Student: The target is a DIP1984 family protein from Sporosarcina, and the binder is a 65-residue minibinder.
Target sequence: MKLAEALIARADYQKRIEQLKKRIHMNLKIQEGDEPSEDPNEMLSELADIRQVLTSLIKKVNRTNCEIKFDEERTLADALTERDQLFDQRSLLTKVVDEASQQVGRYSQSEIRIVSTVDVKSIQKQVDQLSKAYREMDTKIQGMNWNIDLLD
Starting binder, our first baseline: SVIDELRRLLRRLERGGGYSVKSVIDLMRRAFESSQEAEELVNEVMEEVDGDDEVFEAYHEIFRN

Predicted starting complex, target first:
Amino acid sequence: MKLAEALIARADYQKRIEQLKKRIHMNLKIQEGDEPSEDPNEMLSELADIRQVLTSLIKKVNRTNCEIKFDEERTLADALTERDQLFDQRSLLTKVVDEASQQVGRYSQSEIRIVSTVDVKSIQKQVDQLSKAYREMDTKIQGMNWNIDLLD
Amino acid sequence: SVIDELRRLLRRLERGGGYSVKSVIDLMRRAFESSQEAEELVNEVMEEVDGDDEVFEAYHEIFRN
């Protein structure tokens, strides 16, 4: 199977586990004389089976990320980490721009002028550069996910 | 189909039309579970809504590996 297909399957198993947990929770107790809609003991057994399959799949995805080369110097895992750091930095700087831009040029309740301590325009340019770097790396990662076979 | 919905959204965005953040996020989730073609259309949508931080964050959460 392709890595992308494994990522989709992983998300599907995770969703099935969450849905199964909810069904188990609703059937743990009943009024005396009633029957549960579903047997929670059978559902707990099914949940354990799904977790075992999901665990095996996660291990294969992790191995694939660590062994497949993104380029001459980096593994796919390295590229994923760098992409995630680009996202985190962009998220931080976006918040900095938003906060630093509020109430600048106004006066506080003590009638002292409020000024920015950072160069907002320079930081906004960095946000734009991070957005571009993220998209370029992510586009390559997404393409690789569809072309790489999941390793055993 | 999610592909047809993505194409309609993309045409609307290319004409300067508005969008619902919730609707875009729903389409991205469905695209992730669908096909490579659907993901490629999401990439085109992301270019049209570049600068929408809420959509960007949702994309990252959906497609992060």
All structures and outcomes here are computed by a model, not measured, so binding strength is only ever a prediction. Trial 1 is aspartate 53 to proline, in helix 4. What does the old residue do?

Tutor: Asp53 forms a salt bridge with the target's Arg90 and packs on its Thr94, though it also sits near Asp98, a like charge. With proline, the design is expected to bind about as well as before, so the baseline stays. Pro53 only brushes Thr94. Elsewhere, the binder's Asp50 gains a backbone hydrogen bond to Arg90 and its His60 a hydrogen bond to Asp84, which may offset the lost salt bridge.

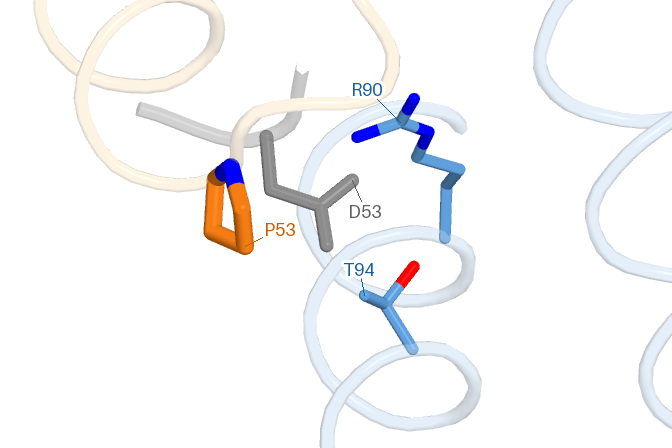
Aspartate 53 to proline, with the old side chain gray, the new one orange, and target residues Arg90 and Thr94 blue. Here and below, any dashes link polar atoms that lie close in one sampled model; the text follows the consensus of the predictions, so the two can differ.

Student: Trial 2 swaps methionine 28 to phenylalanine, in helix 2. What does Met28 touch?

Tutor: Nothing on the target with any consistency. The swap is predicted to leave binding essentially unchanged, and the baseline is kept. Phe28 finds no steady contact either, so a larger greasy side chain probably has little to act on here. The one gain is elsewhere: a backbone hydrogen bond from Asp50 to the target's Arg90.

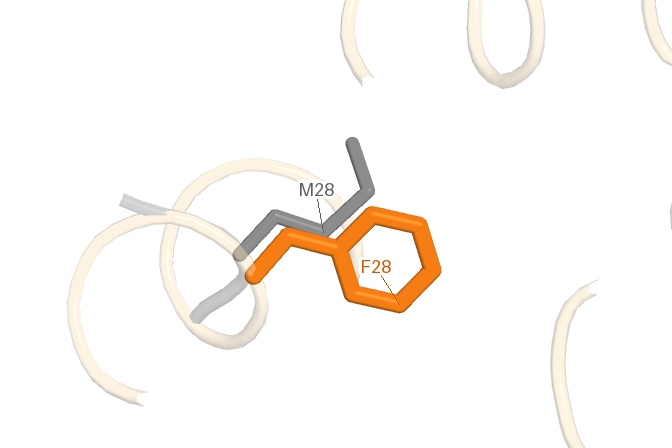
Methionine 28 to phenylalanine, with no target residue close enough to be drawn.

Student: Trial 3 is phenylalanine 56 to isoleucine, in helix 4. The old ring packs on the target's Phe87, Arg90 and Tyr134. Is another greasy side chain enough?

Tutor: The model says no: this variant is expected to be a far weaker binder, and the baseline stands. The model can't settle on a placement for it, so there are no new contacts to read. Isoleucine is greasy but smaller and not aromatic, so it probably can't replace the ring's broad contact.

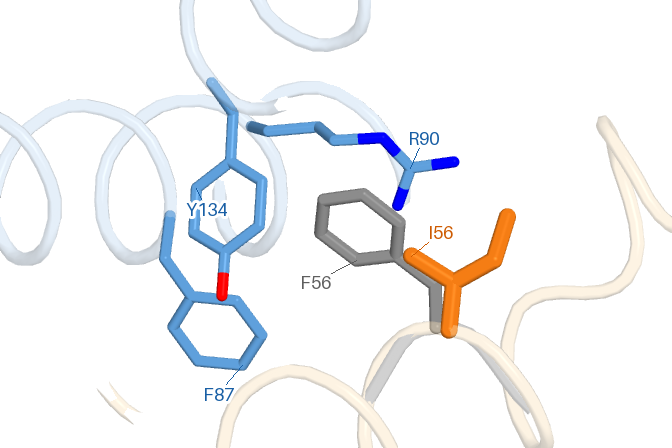
Phenylalanine 56 to isoleucine, laid onto the earlier design's pose, with target residues Phe87, Arg90 and Tyr134.

Student: Trial 4 tries phenylalanine 56 to histidine, against the same three target residues. This one keeps a ring.

Tutor: Even so, a far weaker binder is expected, again without a placement the model trusts. The baseline doesn't move. Histidine is aromatic but smaller and more polar. Taken with isoleucine, this suggests that position 56 needs a side chain both greasy and aromatic.

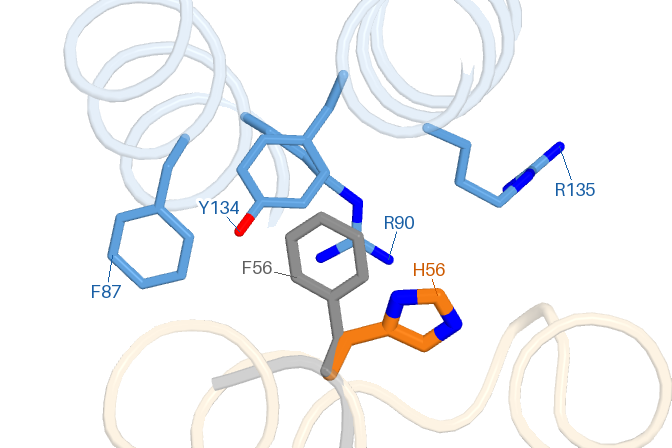
Phenylalanine 56 to histidine, laid onto the earlier design's pose, with target residues Phe87, Arg90, Tyr134 and Arg135.

Student: Trial 5 is asparagine 43 to glutamine, in helix 3. Asn43 has no steady target contact. What does one more carbon do?

Tutor: The design is expected to be a stronger binder, and it becomes the new baseline. Gln43 now lightly touches the target's Thr139 and Gln142, probably because the longer side chain reaches further. Nearby, Asp50 packs on Arg135 and Phe63 on Gln142.

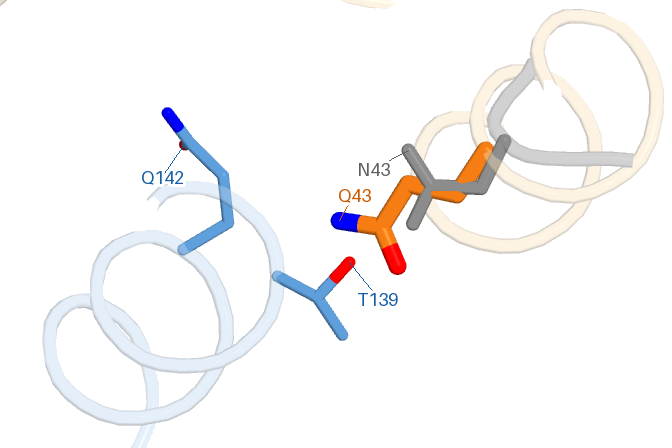
Asparagine 43 to glutamine, with target residues Thr139 and Gln142.

Student: Trial 6 swaps glutamate 33 to valine, in helix 2. In the current baseline, Glu33 makes only light contact with the target's Ile8 and Lys15.

Tutor: The prediction is a much weaker binder, so the swap is dropped. Val33 has no steady contact, and the whole pose shifts. Phe32 no longer packs on Ile8, nor Asp53 on Thr94, while the binder's Asn65 picks up hydrogen bonds to the target's Asn65 and, through its backbone, Arg83. Valine can't pair with Lys15, but losing so light a contact doesn't explain a drop this large.

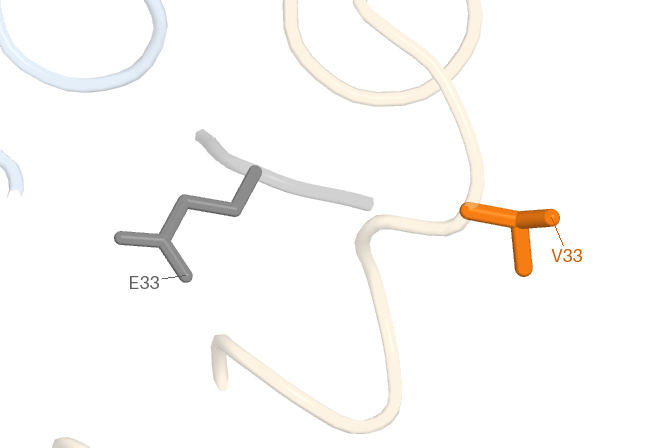
Glutamate 33 to valine, with the old binder laid onto the new pose and no target residue close enough to be drawn.

Student: Trial 7 makes three swaps: phenylalanine 32 to asparagine, glutamine 36 to leucine, and arginine 64 to glutamate. What are the old contacts?

Tutor: Phe32, in helix 2, packs on the target's Ile8 and Ala11. Gln36, in helix 3, packs on Trp146. Arg64, in the end loop, has a backbone hydrogen bond to Arg83 and a salt bridge with Asp84. The trio is expected to bind far more weakly, and the baseline stays. Asn32 barely reaches Ile8, Leu36 still packs on Trp146, and Glu64 only grazes Arg83. Asp50 also stops packing on Arg135. Putting a polar side chain on the greasy patch is a likely contributor, but the trial can't separate the three.

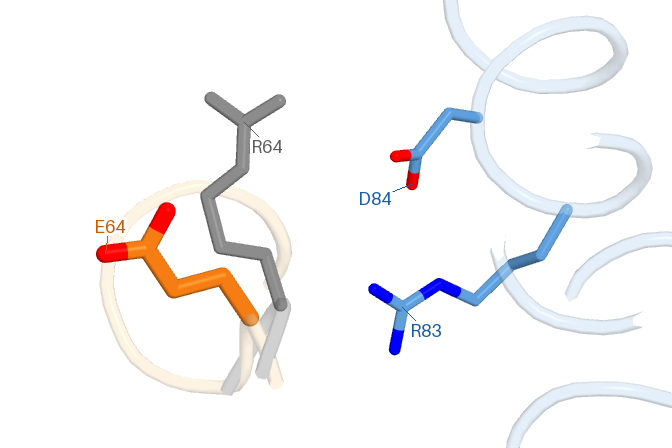
Arginine 64 to glutamate, with target residues Arg83 and Asp84.

Student: Trial 8 pairs serine 20 to aspartate with glycine 51 to serine, both in loops. Ser20 has no steady target contact, and Gly51 only lightly touches Arg90.

Tutor: Little change is expected in binding, so the baseline remains. Asp20 still touches nothing steadily, and Ser51 brushes Arg90 just as glycine did. With the contacts unaltered, a flat result is unsurprising.

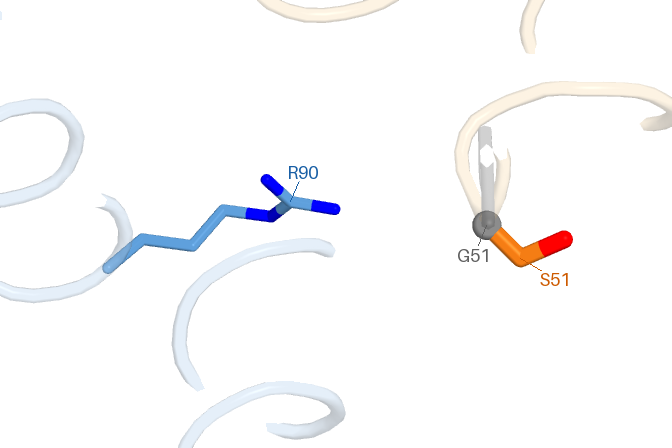
Glycine 51 to serine, with target residue Arg90.

Student: Trial 9 combines phenylalanine 56 to asparagine, tyrosine 59 to serine, and asparagine 65 to threonine. What is at stake?

Tutor: Phe56 packs on the target's Phe87, Arg90, Ser131 and Tyr134. Tyr59, also in helix 4, packs on Tyr134 and Asp138 and hydrogen-bonds to Asp138. Asn65, at the chain's end, packs on Leu7 and Leu80, with a backbone hydrogen bond to Arg10 and a side-chain one to Asn145. The triple variant is predicted to be a far weaker binder, with no dependable placement, and is set aside. Two aromatic rings give way to small polar groups, which probably hurts, though the individual shares are unknown.

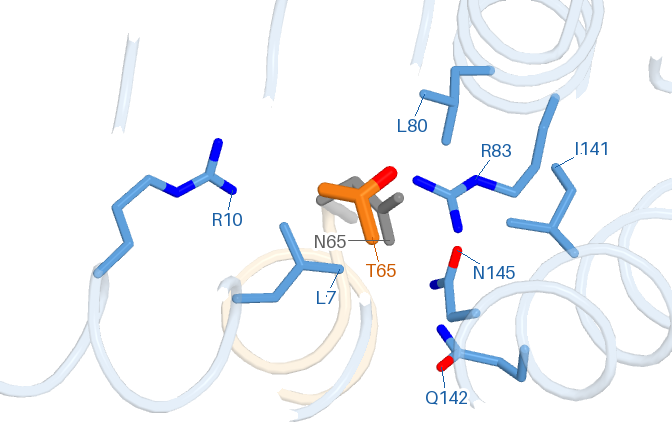
Asparagine 65 to threonine, with target residues including Leu7, Arg10, Leu80 and Asn145.

Student: Trial 10 joins glutamate 39 to threonine, in helix 3, with arginine 64 to lysine. Glu39 packs on and hydrogen-bonds to the target's Trp146; Arg64 has its backbone bond to Arg83 and salt bridge with Asp84.

Tutor: Together they are expected to give a stronger binder, and the pair joins the baseline. Thr39 packs on Gln142 instead, and Lys64 lightly touches Leu7, Arg10 and Arg83. Phe32 trades Ala11 for Leu7, Gln43 now packs on Gln142, and the binder's Asn65 hydrogen-bonds to the target's Asn65. Both old residues lose clear contacts, so the contacts don't fully explain the gain, and neither swap can claim it alone.

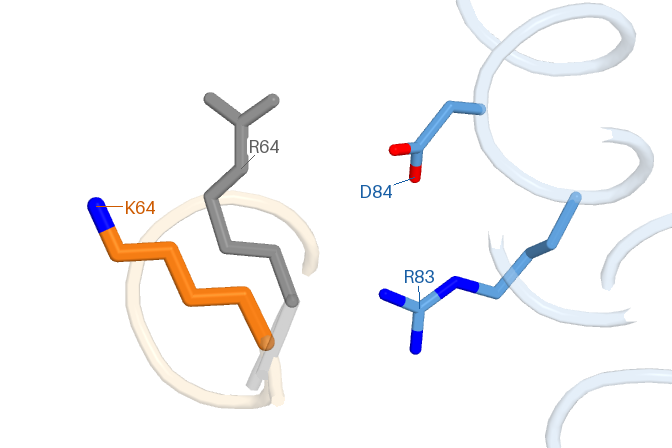
Arginine 64 to lysine, with target residues Arg83 and Asp84.

Student: Trial 11 has phenylalanine 32 to tryptophan, glutamate 47 to aspartate, and aspartate 50 to tryptophan. What do the old ones hold?

Tutor: Phe32 packs on the target's Leu7 and Ile8. Glu47, in helix 3, barely touches Arg135. Asp50, in the loop before helix 4, has a backbone hydrogen bond to Arg90 and a salt bridge with Arg135. The set is predicted to be neither stronger nor weaker to any real degree, so the baseline holds. Trp32 adds Ala11 to its packing, Asp47 forms a salt bridge with Arg135, and Trp50 keeps its backbone bond while packing on Asp128, Ser131 and Arg135. Thr39 also hydrogen-bonds to Trp146. Why these extra contacts bring no gain isn't clear from the model.

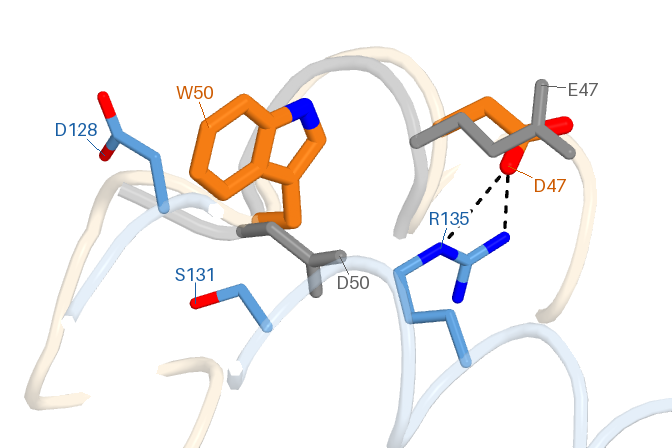
Aspartate 50 to tryptophan and glutamate 47 to aspartate, with target residues Asp128, Ser131 and Arg135.

Student: Trial 12 is aspartate 50 to serine plus asparagine 65 to leucine. Asp50 holds Arg90 and Arg135 as before. And Asn65?

Tutor: It packs on the target's Leu7 and Leu80, has a backbone bond to Arg10, and hydrogen-bonds to the target's Asn65 and Asn145. The pair is expected to be a weaker binder, so the baseline is unchanged. Ser50 only brushes Arg90 and Arg135, and Leu65 keeps just the backbone bond. Glu47 gains a salt bridge with Arg135, but Phe32 loses Leu7, Gln43 loses Gln142, and Phe63 loses a backbone bond to Arg83. Neither new side chain can replace the charge or the hydrogen bonds lost, which may be the reason, with the split unknown.

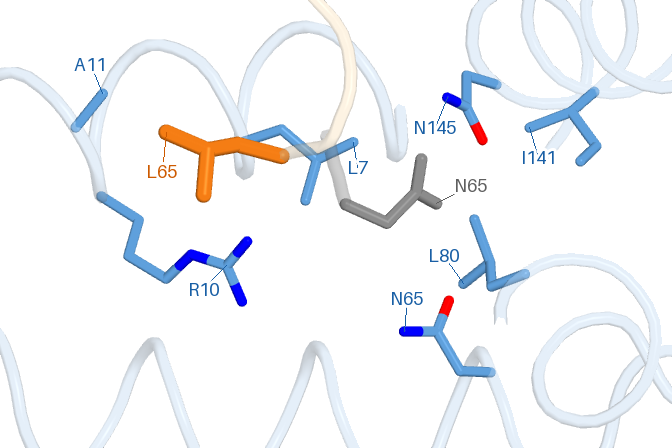
Asparagine 65 to leucine, with target residues including Leu7, Arg10, Asn65, Leu80 and Asn145.

Student: Trial 13 is a single swap, glutamate 47 to alanine. Glu47 only lightly touches the target's Arg135.

Tutor: Binding is predicted to stay about the same, and so does the baseline. Ala47 touches Arg135 just as lightly, so the glutamate's charge was probably contributing little.

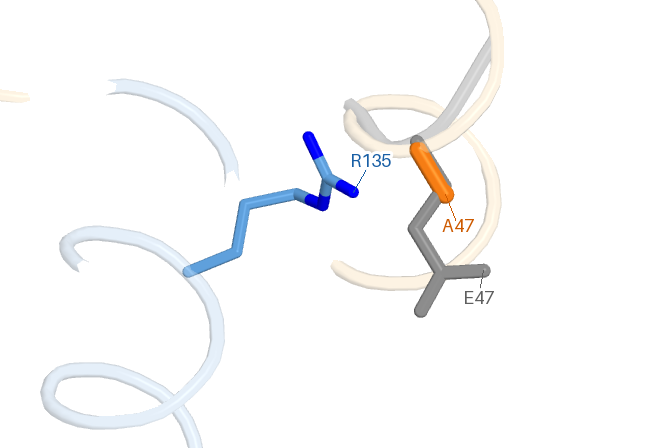
Glutamate 47 to alanine, with target residue Arg135.

Student: Trial 14 returns to helix 2 with glutamate 33 to lysine. In this baseline, Glu33 forms a salt bridge with the target's Lys15.

Tutor: A far weaker binder is expected, and the baseline stays. Lys33 makes no steady contact and the pose shifts: Phe32 loses Leu7, and Asn65 loses its bonds to Arg10 and Asn145. The new positive charge would face Lys15, so repulsion is a plausible cause.

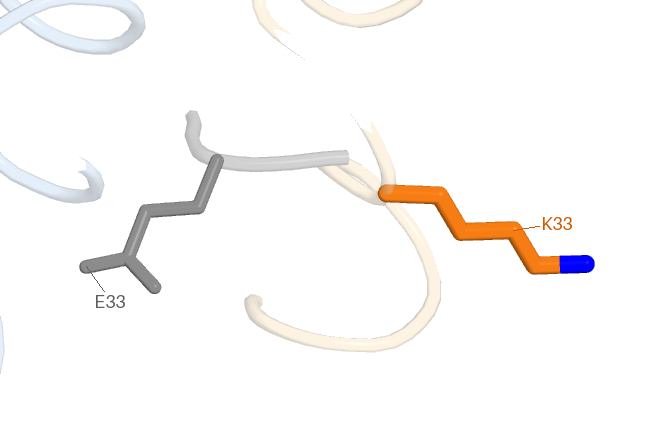
Glutamate 33 to lysine, with the old binder laid onto the new pose and no target residue close enough to be drawn.

Student: Trial 15 groups methionine 46 to leucine, glutamate 47 to alanine, and glutamate 57 to lysine. Met46 packs on the target's Arg135, Glu47 barely touches it, and Glu57, in helix 4, packs on Phe87.

Tutor: This trio is expected to be a stronger binder and becomes the baseline. Leu46 and Ala47 both pack on Arg135, and Lys57 still packs on Phe87. Gln43 gains a hydrogen bond to Asp138, Asp50 packs on Ser131, and Asp53 is no longer crowded by Asp98. Alanine 47 alone changed little, so the gain probably needs one or both of the other swaps, but the trial doesn't say which.

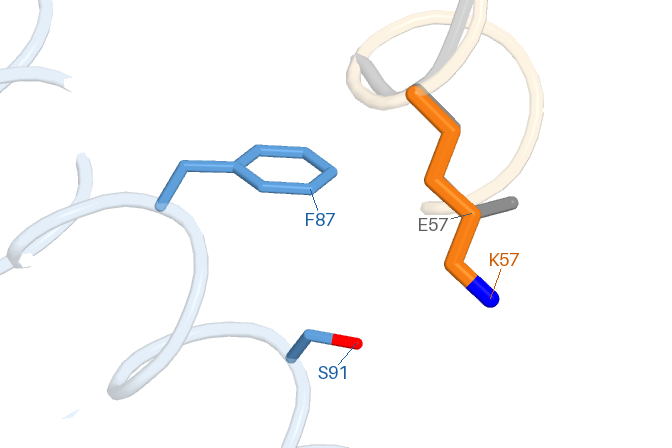
Glutamate 57 to lysine, with target residues Phe87 and Ser91.

Student: Trial 16 changes glutamate 33 to arginine, lysine 57 to arginine, and tyrosine 59 to proline. Glu33 pairs with Lys15, Lys57 packs on Phe87, and Tyr59 packs on Tyr134 and Asp138, with a hydrogen bond to Asp138.

Tutor: The combination is predicted to bind far more weakly, with no placement to rely on, so the baseline survives. Proline tends to disrupt a helix and also removes the tyrosine's ring, a likely source of trouble. Arg33 would also bring positive charge towards Lys15, so the blame can't be assigned.

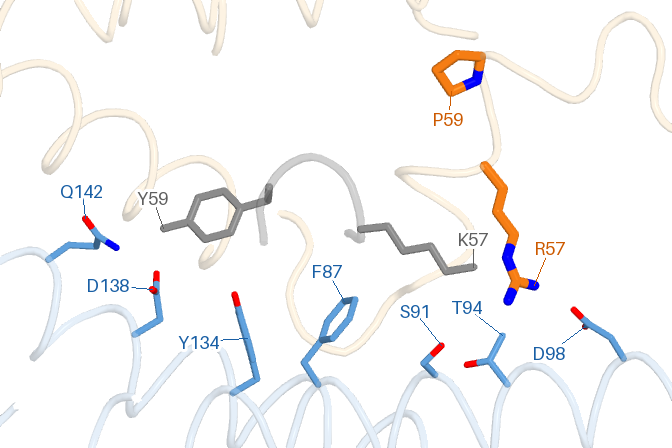
Tyrosine 59 to proline and lysine 57 to arginine, laid onto the earlier design's pose, with target residues including Phe87, Tyr134 and Asp138.

Student: Trial 17 takes serine 35 to proline, leucine 46 to phenylalanine, and asparagine 65 to histidine. Ser35 lightly touches Trp146, Leu46 packs on Arg135, and Asn65 has its packing and hydrogen bonds.

Tutor: Expect a far weaker binder; the baseline stays. Pro35 loses its contact, Phe46 adds Tyr134, and His65 keeps the old contacts while also packing on the target's Leu3 and Asn65. Yet the pose shifts: Phe32 leaves Leu7 and Ile8 for Trp146, and Glu33 loses Lys15. Tyr59 gains a hydrogen bond to Gln142, and Lys64 a backbone one to Arg10. The displaced Phe32 may account for much of the drop, but which swap moves it is unknown.

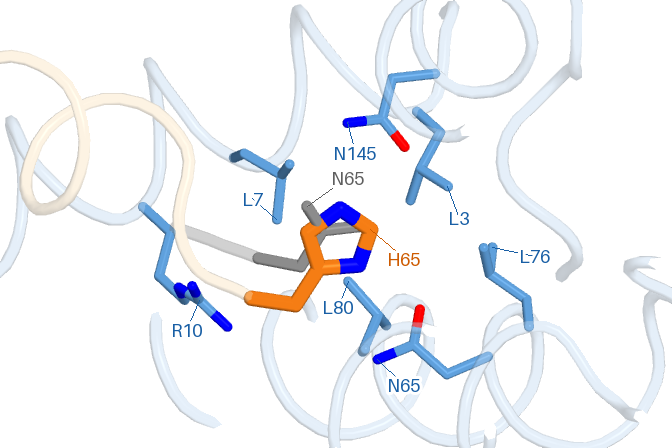
Asparagine 65 to histidine, with target residues including Leu3, Leu7, Arg10, Asn65 and Asn145.

Student: Trial 18 is glutamate 33 to serine, again removing the salt bridge with the target's Lys15.

Tutor: No real change in binding is expected, and the baseline is kept. Ser33 just touches Ile8. The salt bridge therefore seems dispensable when its replacement is small, polar and uncharged.

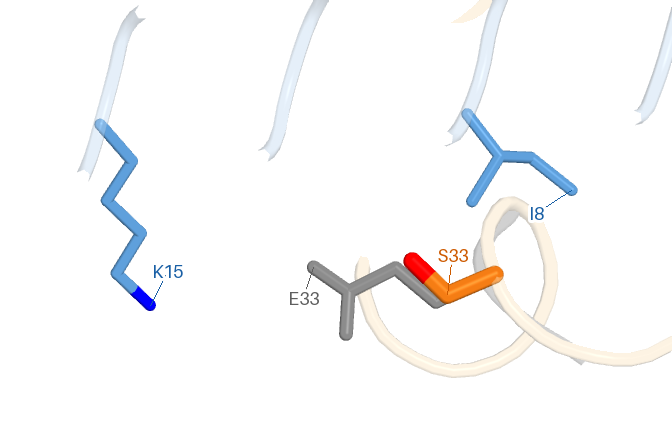
Glutamate 33 to serine, with target residues Ile8 and Lys15.

Student: So which design is the overall best?

Tutor: The baseline set in trial 15. It carries asparagine 43 to glutamine, glutamate 39 to threonine, arginine 64 to lysine, methionine 46 to leucine, glutamate 47 to alanine, and glutamate 57 to lysine. It is predicted to be a far stronger binder than the starting design.
Final binder: SVIDELRRLLRRLERGGGYSVKSVIDLMRRAFESSQEATELVQEVLAEVDGDDEVFKAYHEIFKN

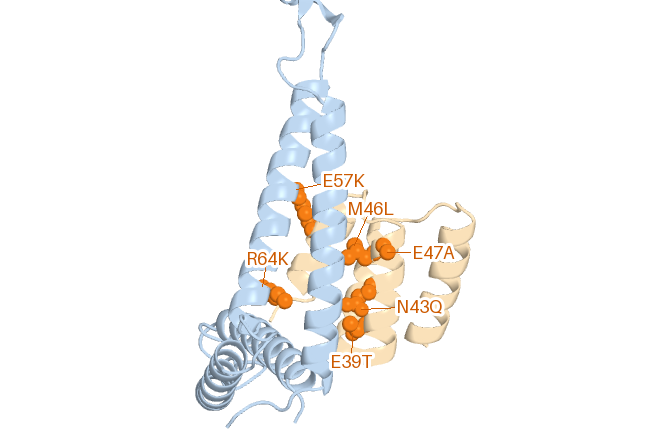
The whole final complex, with the target pale blue, the binder pale orange, and side chains that differ from the start shown as orange spheres.

Student: What does this target want from a binder?

Tutor: The predictions favor a large, greasy aromatic at position 56, against the target's Phe87, Arg90 and Tyr134. That is the firmest lesson, since isoleucine and histidine each fail there alone. Tyrosine at 59 looks valuable beside Tyr134 and Asp138, though it was only changed in groups. Position 32 favors a greasy aromatic on Leu7 and Ile8: tryptophan is tolerated within a group, while asparagine appears in a failing one.

At 33, facing Lys15, glutamate or serine serves; avoid valine and lysine, and be wary of arginine, tested only in a group. Glutamine at 43 is favored on its own evidence, near Thr139 and Gln142. Asparagine at 65 suits a spot offering both greasy packing and hydrogen-bond partners; threonine, leucine and histidine all appear in weaker groups, so that case is suggestive.

Near Arg135, leucine at 46 and alanine at 47 sit well in the best design, and aspartate at 50 adds a salt bridge. Position 53 accepts proline despite losing its own salt bridge. Threonine 39, lysine 64 and lysine 57 came with gains, but never alone. Above all, judge a swap by whether the whole pose holds, not by its new contacts alone.